# A nanobody against a nuclear transport factor 2 family protein

The target was a nuclear transport factor 2 family protein from Sphingobacteriaceae.

Target sequence: MKTIKIFSLTLSLLFLLTNVKAGKPHPHAMYSVKFSITAFIDADTRGICDGLTDIIADNAKFSIIRGDDMWSFNKKQLVDHMESMSGIKQNCTTSWNIVESFNSYVLIKVKMKYPTFSRYNYVTMNECSDGWKITNISSIFIQ

Starting nanobody, numbered sequentially along the chain: QVQLQESGGGLVQAGGSLRLSCAASGNIASLLVMGWYRQAPGKEREFVAAISFFGNTKYADSVKGRFTISRDNAKNTVYLQMNSLKPEDTAVYYCASIVTDYWGQGTQVTVSS

Computed backbone of the complex, before any changes:
Amino acid sequence: MKTIKIFSLTLSLLFLLTNVKAGKPHPHAMYSVKFSITAFIDADTRGICDGLTDIIADNAKFSIIRGDDMWSFNKKQLVDHMESMSGIKQNCTTSWNIVESFNSYVLIKVKMKYPTFSRYNYVTMNECSDGWKITNISSIFIQ
Amino acid sequence: QVQLQESGGGLVQAGGSLRLSCAASGNIASLLVMGWYRQAPGKEREFVAAISFFGNTKYADSVKGRFTISRDNAKNTVYLQMNSLKPEDTAVYYCASIVTDYWGQGTQVTVSS
Repeated sequence: MKTIKIFSLTLSLLFLLTNVKAGKPHPHAMYSVKFSITAFIDADTRGICDGLTDIIADNAKFSIIRGDDMWSFNKKQLVDHMESMSGIKQNCTTSWNIVESFNSYVLIKVKMKYPTFSRYNYVTMNECSDGWKITNISSIFIQ
Repeated sequence: QVQLQESGGGLVQAGGSLRLSCAASGNIASLLVMGWYRQAPGKEREFVAAISFFGNTKYADSVKGRFTISRDNAKNTVYLQMNSLKPEDTAVYYCASIVTDYWGQGTQVTVSS
């Protein structure tokens, strides 16, 4: 409680310092885990597809799993689908968390809650030379 | 949330053809895989055909070579072209969002001998 007043003053100073130092991210920082997952979620849920191709690895696989059925798609199909939805907002709430993290591997669970069902995306990322990129997405639907 | 409206059913003689349509609306995630199920009197609902947003298709063995599923993503409409119809194809046909298990109200197809 007492830190709120100090927080607002230090936030203003920190904002000025970060703006002065803000430039283009260096290659390793351009595609952090948070940056890449946020860009994917923005494309998937808000139709904001700027930079989408850059945060997905060329050999990435996307799968939809329902019972014994599986539908698999490559990067081009995934990106074309998401770009075809450019500007479309979905009626869902979204959260995500890291499930596993080892060296150059991370597994993220993205929860998308719609009014009558949920979609979970299990997103695998690997650290490449220019940052963290998506290499696999497995989607499941929960009622 | 997902709204599915079937049309195109009716009475047809064996060997004839019908084209079913399904106008769909709702969350894009629920429309990624769409398809058709059918239910004959006294039988359980069975899978007929499915199509992904990207055009990948799956068919029940009983309809392969006779039925063709397609979709128009711009219109959010899924079609089932049914050729060489047999009396055993008589059923109520349901459009479905496969990934969410949501169905429309169905359209009757009756194939007379």

All structures and binding effects here were predicted by computation, not measured in a laboratory.

## The loops facing target W71 and F73

The V33D+F54L+T100Y variant, modelled with the target, was seemingly a much weaker binder than the starting design. Binder V33 had rested on target W71, F54 on F73, Q77, L78 and H81, and T100 on F117. The variant found no reliable pose. Burying an aspartate beside a tryptophan could have been costly, as could losing the phenylalanine ring, but these effects could not be separated.

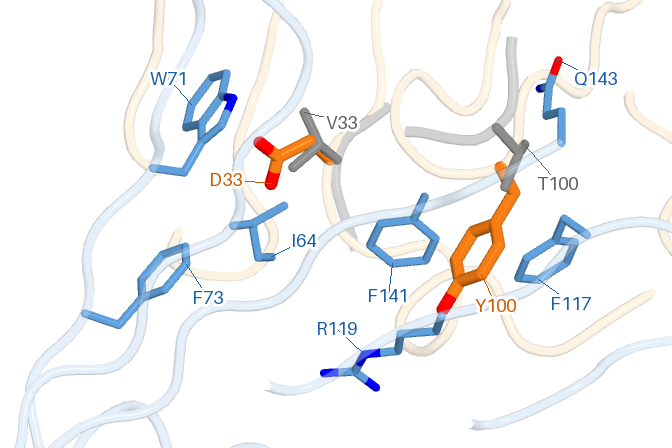
T100Y and V33D laid onto the earlier pose near target I64, W71, F117 and F141, with old side chains gray, new ones orange and target residues blue. The close-ups each come from a single predicted structure, whose polar contacts are dashed; the description keeps to bonds found in a majority of the models.

N27H+F54I+K58L was predicted to bind far less strongly than the incumbent, still the starting design. Again, no dependable complex emerged. Besides replacing F54 and altering N27, which lay against target Y114 and F117, it removed the charge that paired binder K58 with target D69.

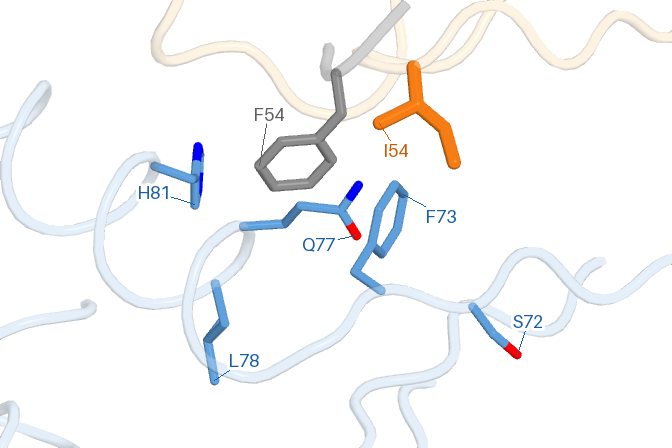
F54I with target F73, Q77, L78 and H81.

A29V+V33I left predicted affinity about unchanged and was not kept. The longer I33 reached target I64 as well as W71. Meanwhile, V29 held on to target F141 but traded Y114 for R119, and binder S30 left F117, so gains and losses may have cancelled.

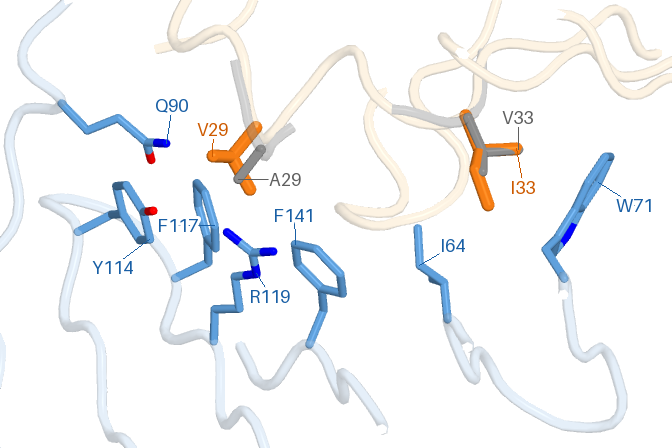
A29V and V33I among target I64, W71, Y114, R119 and F141.

## CDR1, from target Y114 to I64

N27E was a stronger binder in the model and became the incumbent. The glutamate kept the contacts with target Y114 and F117 and added a hydrogen bond to the backbone of N91, plausibly through its longer reach. In CDR3, T100 also gained target F141, and Y102 gained F117.

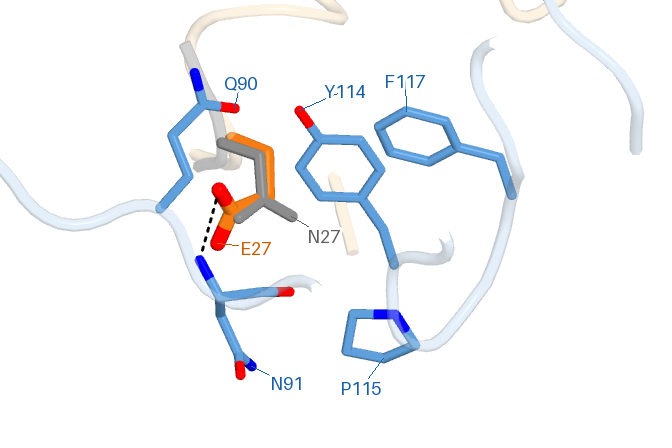
N27E beside target N91, Y114 and F117.

Put simply, L32V+V33I made the modelled binder stick more tightly, and both mutations were carried forward. V32 kept target I64 and exchanged H81 for F141, while I33 again spanned I64 and W71. These branched hydrocarbons suited a greasy patch of strand, apparently outweighing the packing lost between binder E27 and target N91, and between binder A29 and target F141. Neither mutation could be credited alone.

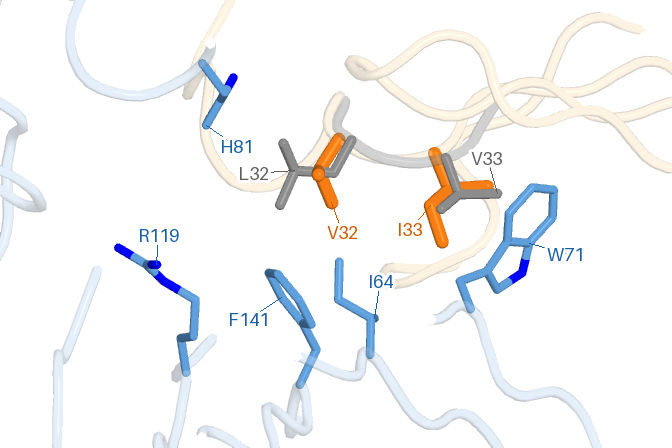
L32V and V33I against target I64, W71, H81 and F141.

S30N, set against the incumbent, was a far weaker binder by prediction. Asparagine still touched target F117, as serine had, but binder E27 lost that ring, while binder F53 gained target M85. Such modest shifts hardly explained so large a drop, though the bulkier amide may have crowded the loop.

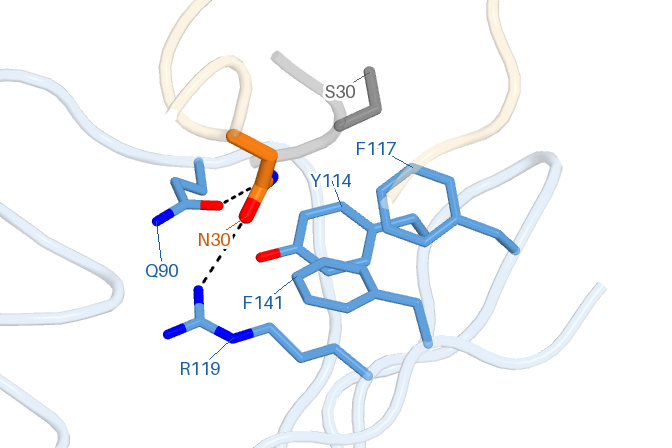
S30N near target Y114 and F117.

## CDR2 and CDR3 around target H81 and R66

The modelled I51V+F53V+I98F variant was seemingly a stronger binder and took over as incumbent. Binder position 51 still only grazed target W71, and V53 kept the H81 contact with a smaller side chain. Where I98 had scarcely reached target R66, F98 hydrogen-bonded to it through the backbone. That suggested a shift in the loop, although the gain belonged to all three mutations together, and binder T100 lost target F141.

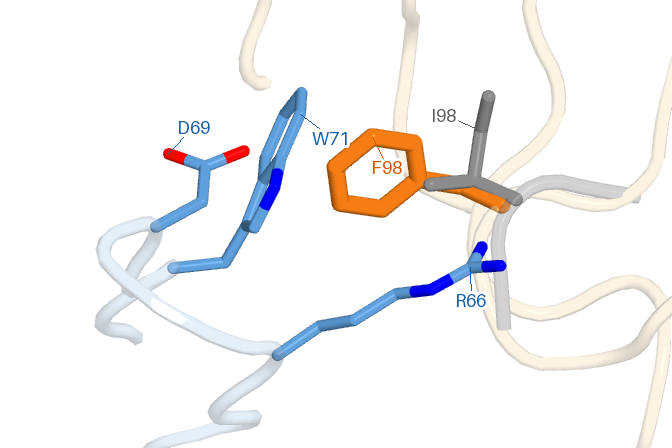
I98F near target R66, D69 and W71.

I33Y+F54T+V99Y was predicted to bind much less strongly than the incumbent. No convincing pose remained. Tyrosines may have been too large where I33 had fitted against target I64 and W71, and V99 against F141, while threonine offered little of the broad surface of binder F54.

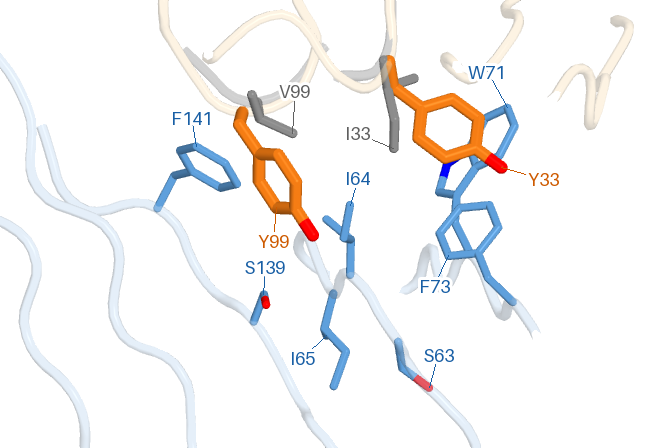
V99Y and I33Y laid onto the earlier pose beside target I64, W71 and F141.

I33L+V53N lowered predicted affinity. N53 kept its contact with target H81 and added a hydrogen bond to it, but L33 touched only W71, giving up I64. The branching of isoleucine may have fitted better, or the new hydrogen bond may not have repaid the cost of stripping water from an amide.

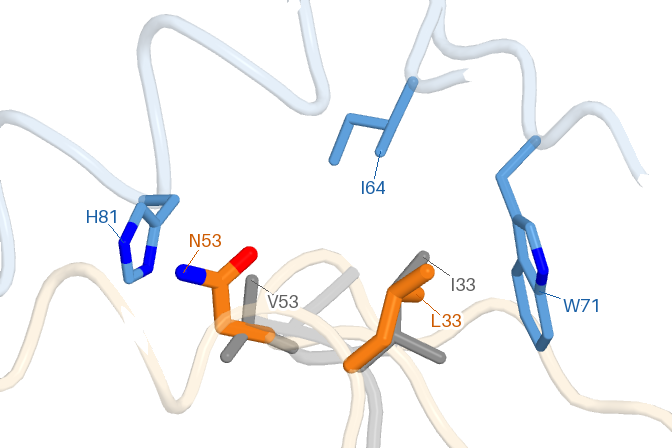
I33L and V53N with target I64, W71 and H81.

## The aromatic surfaces and their polar edges

F54V+T57W+K58E was a much weaker binder in the model. It could not be placed with confidence. Valine shrank the side chain lying between target F73 and the helix carrying H81, and glutamate put a like charge where K58 had paired with target D69. Binder T57 had only brushed W71, leaving the effect of the new tryptophan unclear.

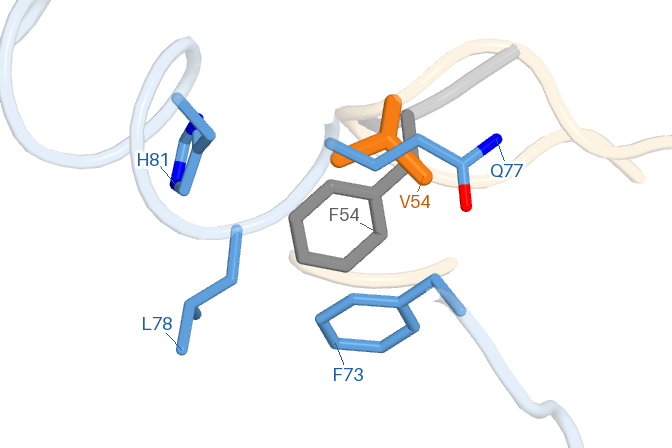
F54V with target F73, Q77, L78 and H81.

S30T+S97K+Y102F made the binder stick far less tightly, according to the prediction. Here too the pose was uncertain. Threonine added bulk against target F117, lysine brought a positive charge near target R66, and phenylalanine lacked the hydroxyl that probably made the hydrogen bond from Y102 to target T116. Any of these could have mattered.

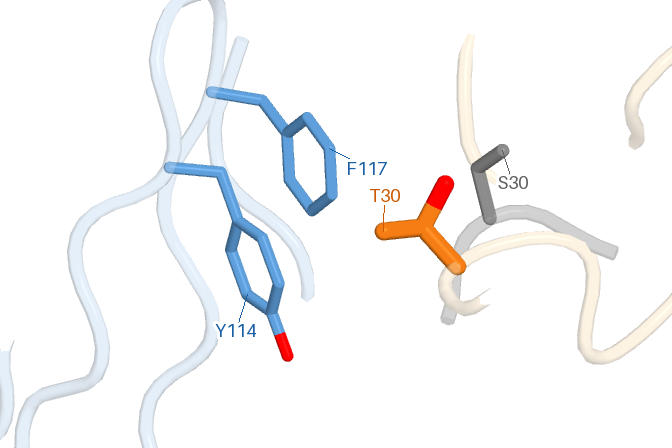
S30T beside target Y114 and F117.

F54V+S97G+V99H, set against the incumbent, was a far weaker predicted binder. Like every earlier variant lacking F54, it had no trustworthy pose. However, glycine might also have loosened CDR3 near target R66, and histidine was a polar substitute for V99 against target F141.

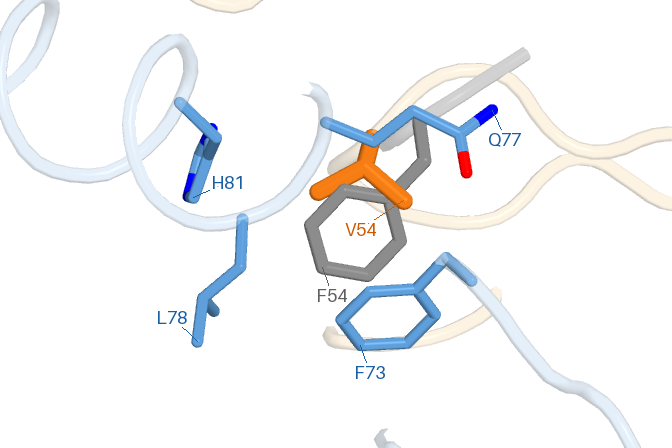
F54V near target F73, Q77, L78 and H81.

The modelled E27N+N56S+D101N variant was seemingly a much weaker binder. Restored to asparagine, binder residue 27 lost target F117 and only skimmed Y114 and P115, and binder A29 also left F117. S56 stayed on target W71 and F73 but lost the hydrogen bond N56 had made to Q77. Neutral N101 kept its backbone bond to target Q143 but gave up the salt bridge to R66. The losses probably added up across all three loops.

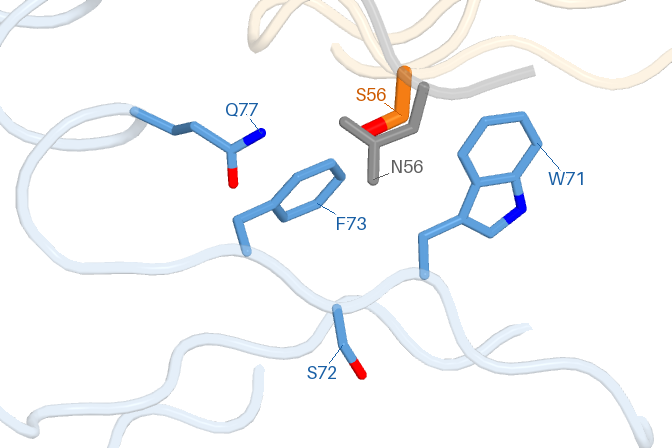
N56S beside target W71, F73 and Q77.

V32L+V51W+K58R was predicted to bind more strongly than the incumbent and replaced it. R58 preserved everything lysine had done: the salt bridge to target D69, the hydrogen bond to the M70 backbone and the packing on W71. L32 kept target I64 but lost F141, and W51 remained marginal to W71. The new contacts arose elsewhere, with binder F54 gaining target F62 and a backbone hydrogen bond to Q77, and binder T100 regaining F141. The loops may have seated better, though no single mutation could be credited.

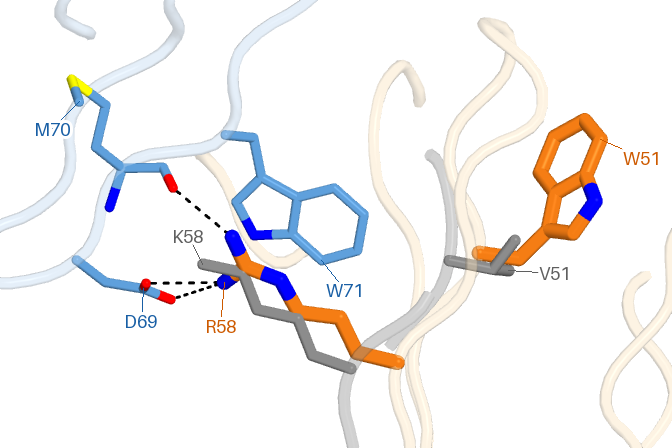
K58R and V51W near target D69, M70 and W71.

S52Y+V99I+Y102D sharply lowered predicted affinity. The complex had no well-defined pose. Tyrosine may have overfilled the space S52 occupied against target W71 and F73. Isoleucine also enlarged the residue facing target F141, and aspartate was probably too short to reproduce the bond from Y102 to target T116.

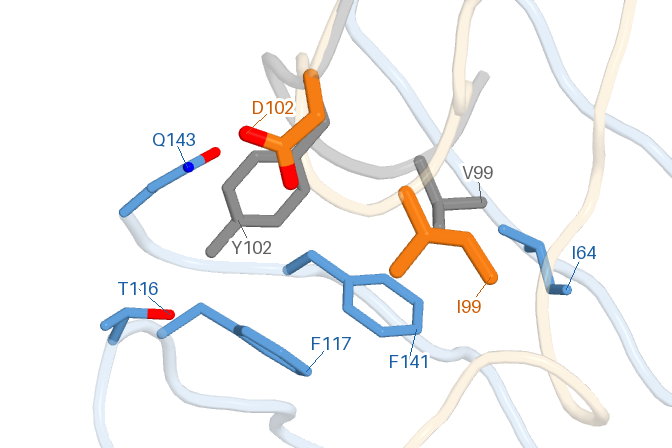
V99I and Y102D laid onto the earlier pose near target T116, F117 and F141.

## What this target wants

The best design was the V32L+V51W+K58R variant, which differed from the start by N27E+V33I+I51W+F53V+K58R+I98F. It had a confidently modelled interface and was predicted to bind far more strongly than the starting nanobody.

Final sequence: QVQLQESGGGLVQAGGSLRLSCAASGEIASLLIMGWYRQAPGKEREFVAAWSVFGNTRYADSVKGRFTISRDNAKNTVYLQMNSLKPEDTAVYYCASFVTDYWGQGTQVTVSS

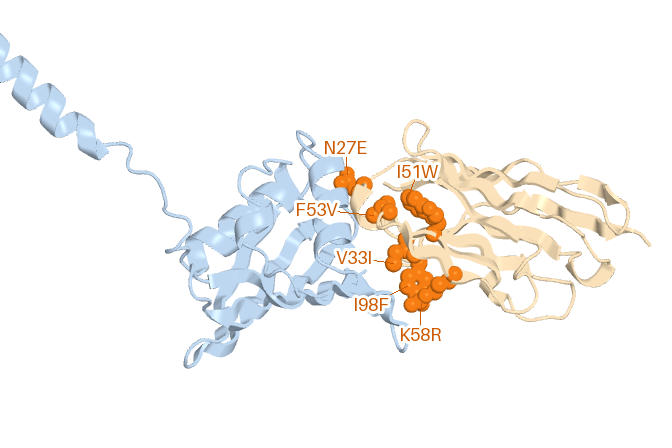
The whole final complex, with the target pale blue, the binder pale orange and side chains that differ from the start as orange spheres.

In CDR2, the predictions favored F54 against target F62, F73 and the Q77, L78 and H81 face of the helix. Every smaller replacement failed to give a reliable pose, though always alongside other mutations. Around it, they favored a small S52 on target W71 and F73, N56 bonded to Q77, and lysine or arginine at 58 opposite D69.

In CDR1, they favored glutamate at 27 and a small serine at 30 by target Y114 and F117, the only preferences tested through single mutations. Leucine or valine served at 32, and isoleucine at 33 covered both target I64 and W71. In CDR3, the favored designs kept V99 and T100 by target F141 and F117, F98 near R66, D101 near Q143, and Y102 bonded to T116.

The changes to avoid, judging mostly from combined mutations, were extra bulk at binder positions 30, 52 and 99, aspartate or tyrosine at 33, shrinking F54, and losing the positive charge at 58.